Design review of a minibinder against a bacterial four-helix bundle protein

The target was a four-helix bundle protein from bacteria, possibly one domain of a larger protein.

Target sequence: MKLDHEKLDVYCVALDFAVWAYTVCRSLKGLDRPMRDQLIQASQSNAQNIAEGCGKISAADRGRFLQIAGGSARECGAILDILGRCDVLDRETVLKGKNFLVRIVAMLTRMIEYGNLLREGEVEYEHVNENEHVNENEHEDQSGQLTQRETL

The site was a mostly helical surface where target residues Y11, L15, V19 and Y22 lay among polar and charged ones, including D16, Q44, Q48, R26 and R33. The binder had 71 residues and met this surface with two helices.

Starting design: GESVEELRRELREFEEFAEKIYKIIADRVDSMSDEQKRRMKKLVEELKEMEKELVEEVEEEERRERRRRRS

Predicted complex (target, then binder):
């Protein structure tokens, strides 16, 4: 099970989506600005709630934030559909945005389900009868130099 | 086009958006793999380029308004 890796993946995908959405919609003006602002706000809410959830130790608290993030991701999808239907964004752009969101929602769903299983099994954890975790973990030494505090 | 005041508002809104993203990344960078850090570094570079473009738009419009006022 790659749950910890999936949590980091959804986090990165959510941030990628938020910036992508801003890039795609920054030129929308006039009558399209309210939909632009709603998409950007929902994308930020999605990323922020994922970040909050990933920092929680309690599975119940984590699940709560991840469910809110899922709602924000679905709101982003609805806004993209409207922008596509109104010919504000072309079909390929809408599809790309929805591909991000399908991945995000799928990962959130699995994380919420895994948290539920942990709560149900915390009293008596017994069956680890599969392979040991596939651990190809020689990557800890590959931490890069992403130091945002210095360049902000 | 847009007025200088409208472009300044957009720049401020972008800077608020970017600051939230930077904080989210900075708060969790120590738990990222090297591949994830590389992805986030590219994202930060994209945000900085977007800010530079917006700053240039504001400065160009400020110059255009000065020229219109003088002519």
């Amino acid at each position: 099970m790659k749950l910890d890796h999936e949590k980091l993946d959804v986090y990165c995908v959510a941030l990628d989506f938020a910036v992508w959405a801003y890039t795609v919609c920054r030129s929308l003006k006039g009558l399209d600005r309210p939909m632009r602002d709603q998409l950007i706000q929902a994308s930020q809410s999605n990323a922020q709630n994922i970040a909050e959830g990933c920092g929680k130790i309690s599975a119940a608290d984590r699940g709560r934030f991840l469910q809110i993030a899922g709602g924000s991701a679905r709101e982003c999808g609805a806004i993209l559909d409207i922008l596509g239907r109104c010919d504000v964004l072309d079909r390929e752009t809408v599809l790309k945005g929805k591909n991000f969101l399908v991945r995000i929602v799928a990962m959130l769903t699995r994380m919420i389900e895994y948290g539920n299983l942990l709560r149900e099994g915390e009293v008596e954890y017994e069956h680890v009868n599969e392979n040991e975790h596939v651990n190809e973990n020689e990557h800890e030494d590959q931490s890069g130099q992403l130091t945002q505090r210095e360049t902000l | 086009g847009e007025s200088v005041e409208e472009l300044r508002r957009e720049l401020r809104e972008f800077e608020e958006f970017a600051e939230k993203i930077y904080k989210i990344i900075a708060d969790r960078v120590d738990s990222m793999s090297d591949e994830q850090k590389r992805r986030m570094k590219k994202l930060v570079e994209e945000l900085k380029e977007m800010e530079k473009e917006l700053v240039e738009e504001v400065e160009e419009e400020e110059r255009r308004e000065r020229r219109r006022r003088r002519s």

Structures were computed, and each effect reported here came from a model's assessment of the interface, not from measurement. Each candidate was made from the working design, meaning the best so far.

1. D34E and L47E both fell in the binder's second helix, where D34 had no steady target contact and L47 rested against target V19. The variant was predicted to bind far less avidly than the working design. No reliable complex emerged. A carboxylate facing valine was the likelier cause, though the substitutions were not separated.

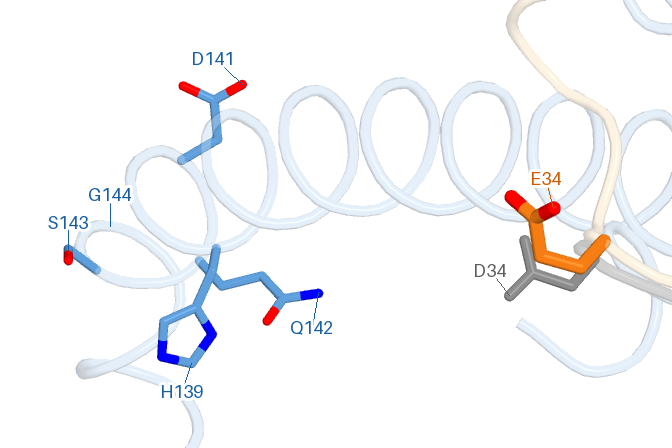
D34E beside target H139, D141 and Q142, with the old side chain gray, the new one orange and target residues blue. In every panel, a dashed line is a polar contact in that particular model; a bond that most other predictions lack is treated as absent in the text.

2. R28A removed a first-helix arginine that lay against target Y11, while K37H changed a second-helix residue with no lasting target contact. Under this pair, predicted affinity went down sharply. The binder could not be placed with confidence, so no contacts were available to explain the loss.

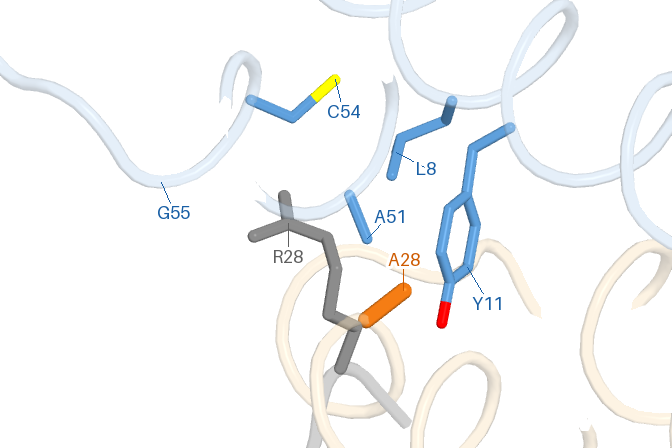
R28A laid onto the earlier design's pose, near target L8, Y11 and A51.

3. I24V shortened a first-helix side chain that touched target L15 and Q48. The model expected it to leave the binder holding the target less tightly. Valine touched target Y11 and L15 but not Q48, and with one carbon fewer it probably filled the space less well.

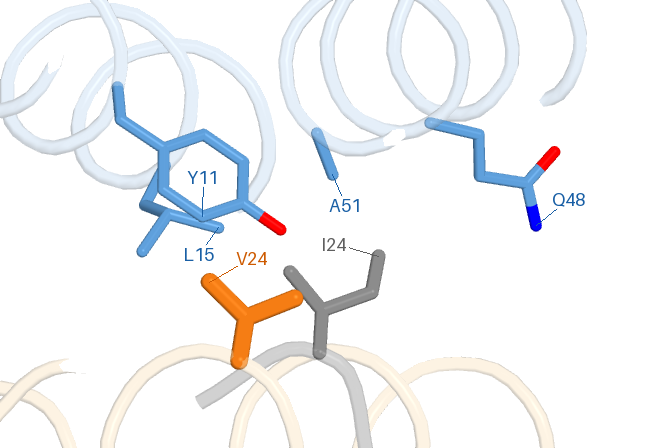
I24V among target Y11, L15, Q48 and A51.

4. F17Y added a hydroxyl to a first-helix ring surrounded by target A18, V19, Y22, I40 and Q44, and L47F enlarged the leucine facing target V19. Together they greatly reduced modelled binding. The arrangement of the complex became uncertain. Either larger side chain may have crowded a snug contact.

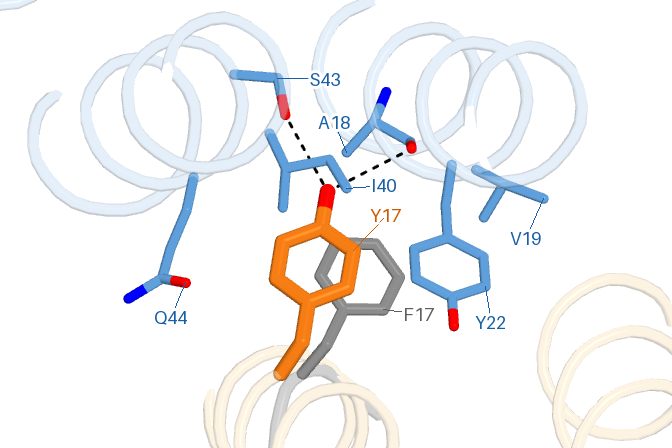
F17Y with target A18, V19, Y22, I40 and Q44.

5. L54R replaced a second-helix leucine that only grazed target R26. The variant was expected to bind less avidly than the working design. The new arginine lay against target R26, suggesting repulsion between the two positive charges.

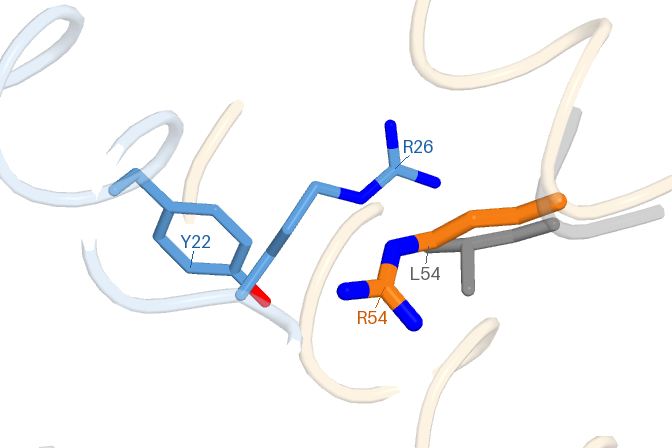
L54R beside target Y22 and R26.

6. L43I reshaped a second-helix residue in contact with target L15, D16 and V19. Under this substitution, computed affinity went down. Isoleucine kept the first two contacts but lost target V19, perhaps because it branches closer to the backbone.

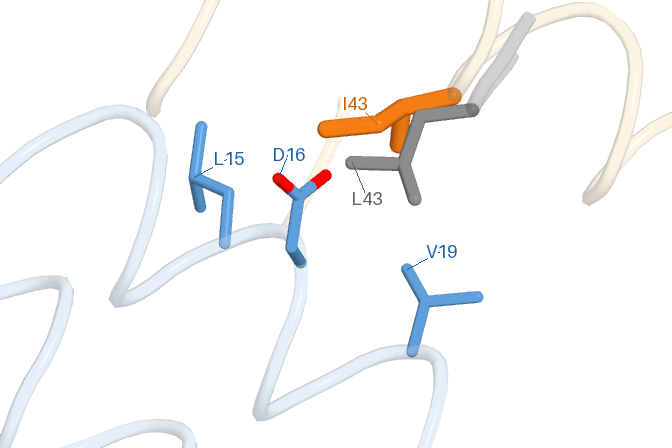
L43I with target L15, D16 and V19.

7. R28A trimmed the arginine beside target Y11, and L43W replaced the leucine on target L15, D16 and V19. In the prediction, they left the binder attached far less tightly. No dependable binding geometry was found. Tryptophan may have been too bulky, but its effect was not isolated.

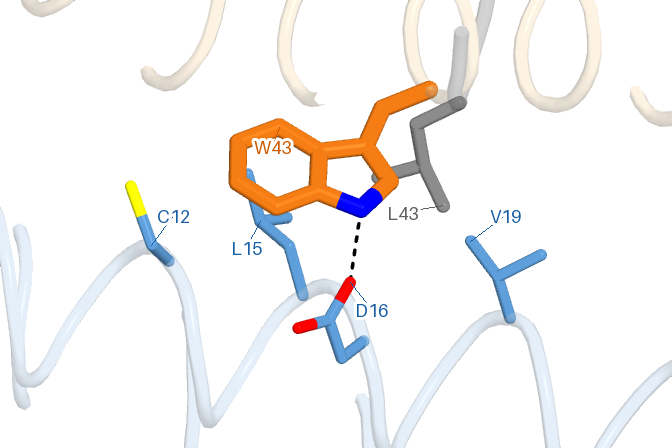
L43W near target C12, L15, D16 and V19.

8. F17V removed the ring nestled among target A18, V19, Y22, I40 and Q44, while Y22K changed the binder's own Y22, which lacked a steady target contact. The pair reduced predicted binding severely. The model could not settle on a complex. Loss of the ring's broad packing seemed the likelier cause, though Y22K may have contributed.

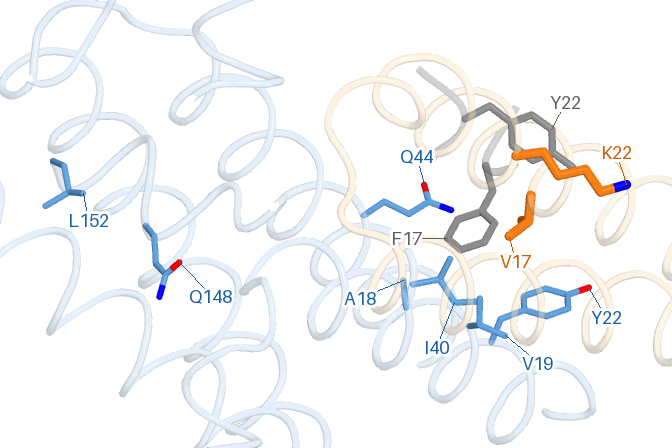
Binder substitutions F17V and Y22K, with target residues including V19, Y22, I40 and Q44.

9. L47R alone replaced the leucine against target V19. The variant was predicted to bind far less avidly than the working design. Its placement on the target was unreliable. Along with the glutamate and phenylalanine candidates, this suggested that the position needed a nonpolar side chain of modest size.

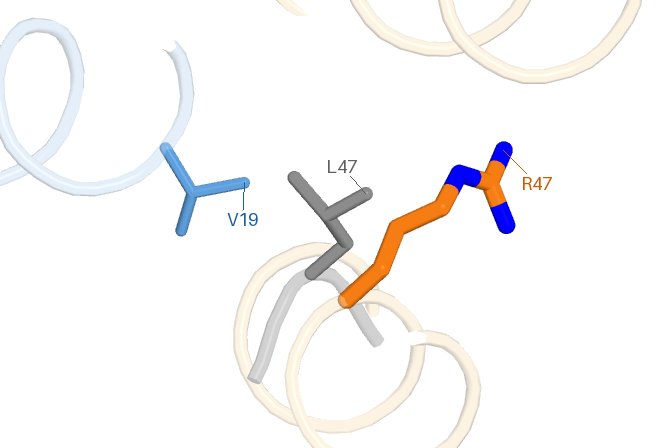
L47R beside target V19.

10. K20F replaced a first-helix lysine that merely brushed target Q44 and Q48. Under K20F, predicted affinity went up. The ring packed against target Q44, A47 and Q48, while binder I21 shifted from target L15 to V19. A flat ring can cover alanine and the methylene groups of glutamine, which probably explained the gain. K20F was carried forward.

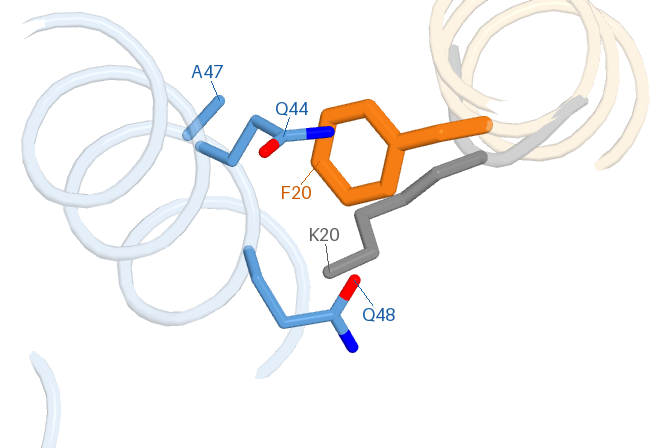
K20F with target Q44, A47 and Q48.

11. I24L changed an isoleucine that now touched target Y11, L15 and A47 and made a backbone hydrogen bond to that tyrosine. The model had it binding the target far more tightly. Leucine kept the hydrogen bond and the packing on target L15 and A47. Binder R28 traded target C54 for L8, binder Q36 gained a hydrogen bond to target D9, and binder M50 lost target Y22. Leucine, branching farther out than isoleucine or valine, may have seated the helix better, though the contacts did not explain so large a gain. I24L joined the working design.

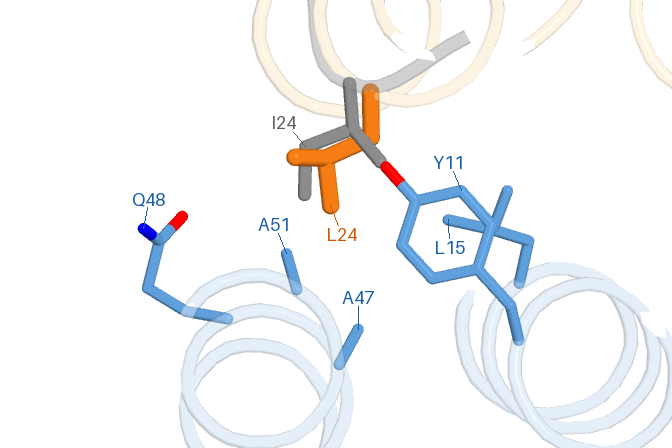
I24L among target Y11, L15, A47, Q48 and A51.

12. R63E reversed a charge late in the second helix, where the arginine had no regular target partner. It did not appreciably alter modelled binding. Glutamate found no partner either, as expected away from the interface, and was not kept.

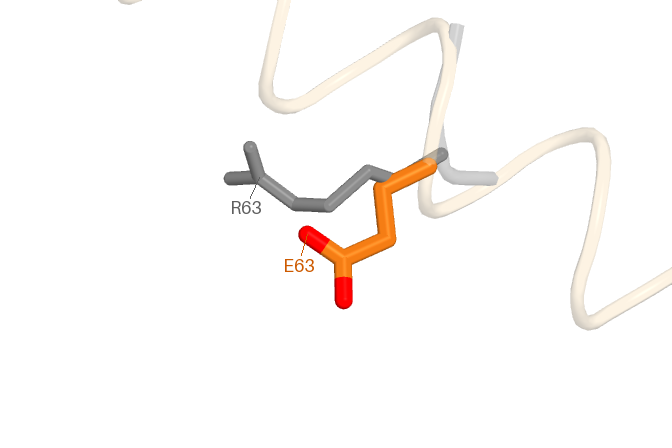
R63E, with no target residue close enough to draw.

13. E19R changed a first-helix residue without steady target contact, and R28A removed an arginine that now touched target L8 and Y11 and hydrogen-bonded to the backbone of target A51. The variant was expected to bind about as well as the working design, which stayed unchanged. Binder R19 found no partner, and A28 retained only target Y11. The arginine at 28 thus seemed dispensable here, so the loss in candidate 2 may have reflected K37H or the earlier interface.

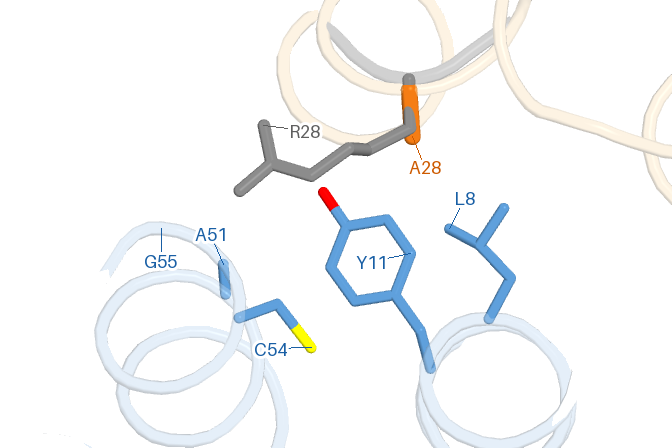
R28A near target L8, Y11, A51 and C54.

14. E13D shortened a first-helix glutamate salt-bridged to target R33 and R36, and E57L replaced a second-helix glutamate paired with target R26. Computed affinity held roughly steady, and neither was adopted. Binder D13 kept only the bridge to target R33, and L57 made no lasting contact. The lost bridges probably added little, as is common when water competes for the charges.

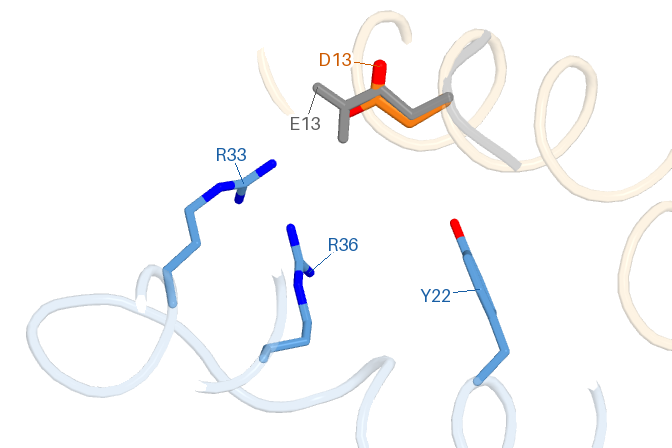
E13D with target Y22, R33 and R36.

15. E10D shortened a first-helix glutamate bridging to target K29, R33 and R36, while L43N replaced the leucine on target L15, D16 and V19. By prediction, the pair left the binder gripping the target more tightly. Binder D10 paired with target R33 alone, and N43 hydrogen-bonded to target D16 while keeping the V19 contact that isoleucine had lost. Binder M32 and Q36 gained target L8, and binder F14 lost a backbone hydrogen bond to target Y22. An amide plausibly suited the nearby aspartate, but neither substitution was tested alone. Both were carried forward.

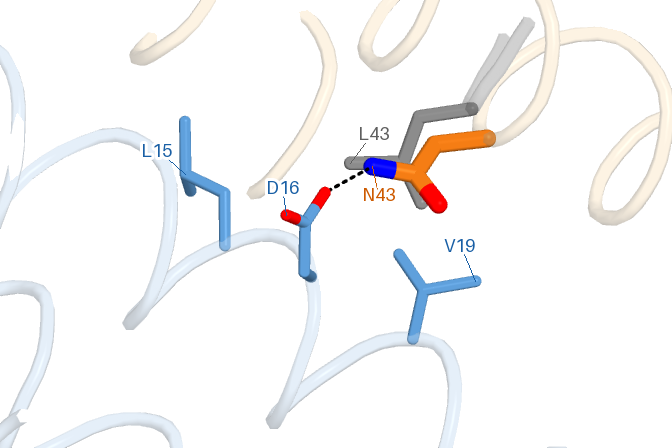
L43N with target L15, D16 and V19.

16. I21V trimmed a first-helix residue resting on target V19. It left predicted binding essentially unaltered and was not retained. Valine preserved the contact, so the extra carbon apparently mattered little.

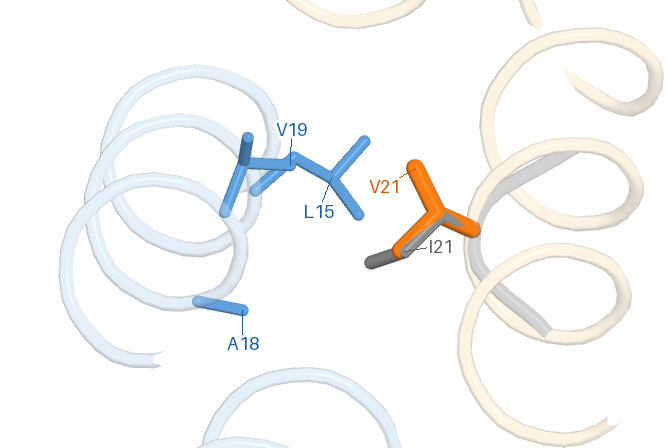
I21V beside target L15, A18 and V19.

17. F14L replaced a first-helix ring lying against target Y22, and R28N replaced the arginine that touched target L8 and Y11 and bonded to the A51 backbone. The variant was predicted to bind far less avidly than the working design. Binder L14 still touched target Y22 and added a backbone hydrogen bond to it, while N28 touched target L3, L8 and Y11 without the A51 bond. Binder Q36 lost target L8, and binder M50 lost target T23. Since alanine at 28 had once been tolerated, suspicion fell on the missing aromatic ring, though R28N could not be cleared.

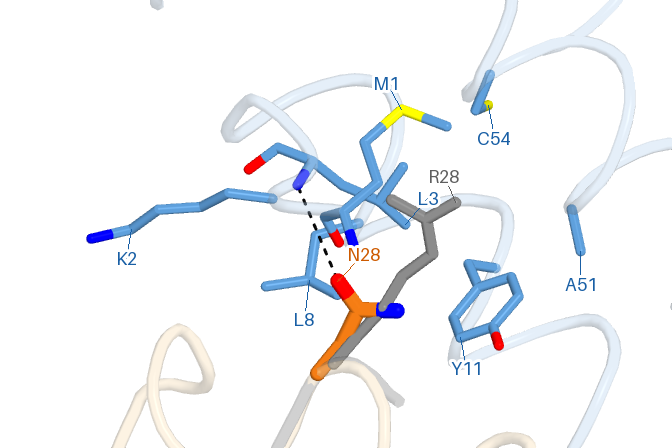
R28N near target L3, L8, Y11 and A51.

18. F14R alone replaced the same ring beside target Y22. Under F14R, modelled affinity fell steeply. No trustworthy bound structure resulted. Consistent with the leucine candidate, the target tyrosine appeared to prefer an aromatic neighbor.

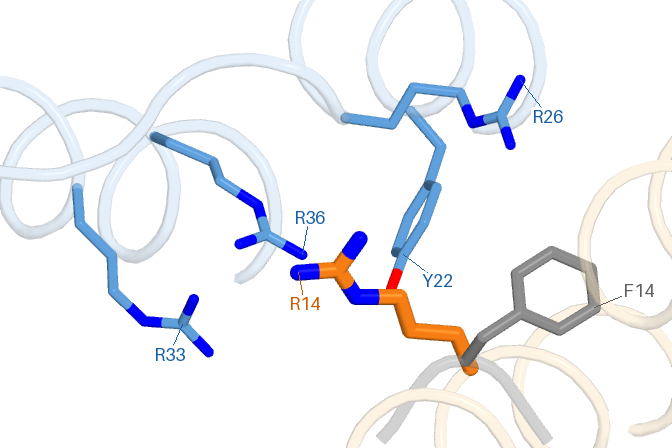
F14R laid onto the earlier design's pose, near target Y22, R26, R33 and R36.

The best design overall was candidate 15, which carried E10D, K20F, I24L and L43N. It was predicted to bind far better than the starting design, with a confidently modelled interface.

Final design: GESVEELRRDLREFEEFAEFIYKLIADRVDSMSDEQKRRMKKNVEELKEMEKELVEEVEEEERRERRRRRS

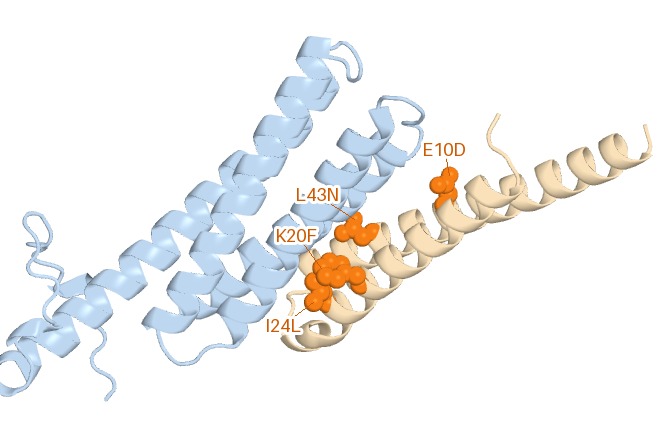
The whole final complex, with the target pale blue, the binder pale orange and side chains that differ from the start as orange spheres.

The predictions favored a binder with an aromatic first helix: F14 against target Y22, F17 among target A18, V19, Y22, I40 and Q44, and F20 across target Q44, A47 and Q48. They preferred leucine at binder position 24, beside target Y11 and L15, and at 47, against target V19, while position 21 accepted isoleucine or valine. At binder position 43 they favored an asparagine reaching both target D16 and V19, at least alongside E10D. Binder R28 and some salt bridges appeared more negotiable, although acidic partners for target R26 and R33 remained in the final design. The predictions argued against charge at binder positions 14 and 47, arginine at 54 next to target R26, valine at 24 and isoleucine at 43. On the weaker evidence of paired substitutions, they also discouraged altering the rings at 14 and 17 or adding bulky aromatics at 43 and 47.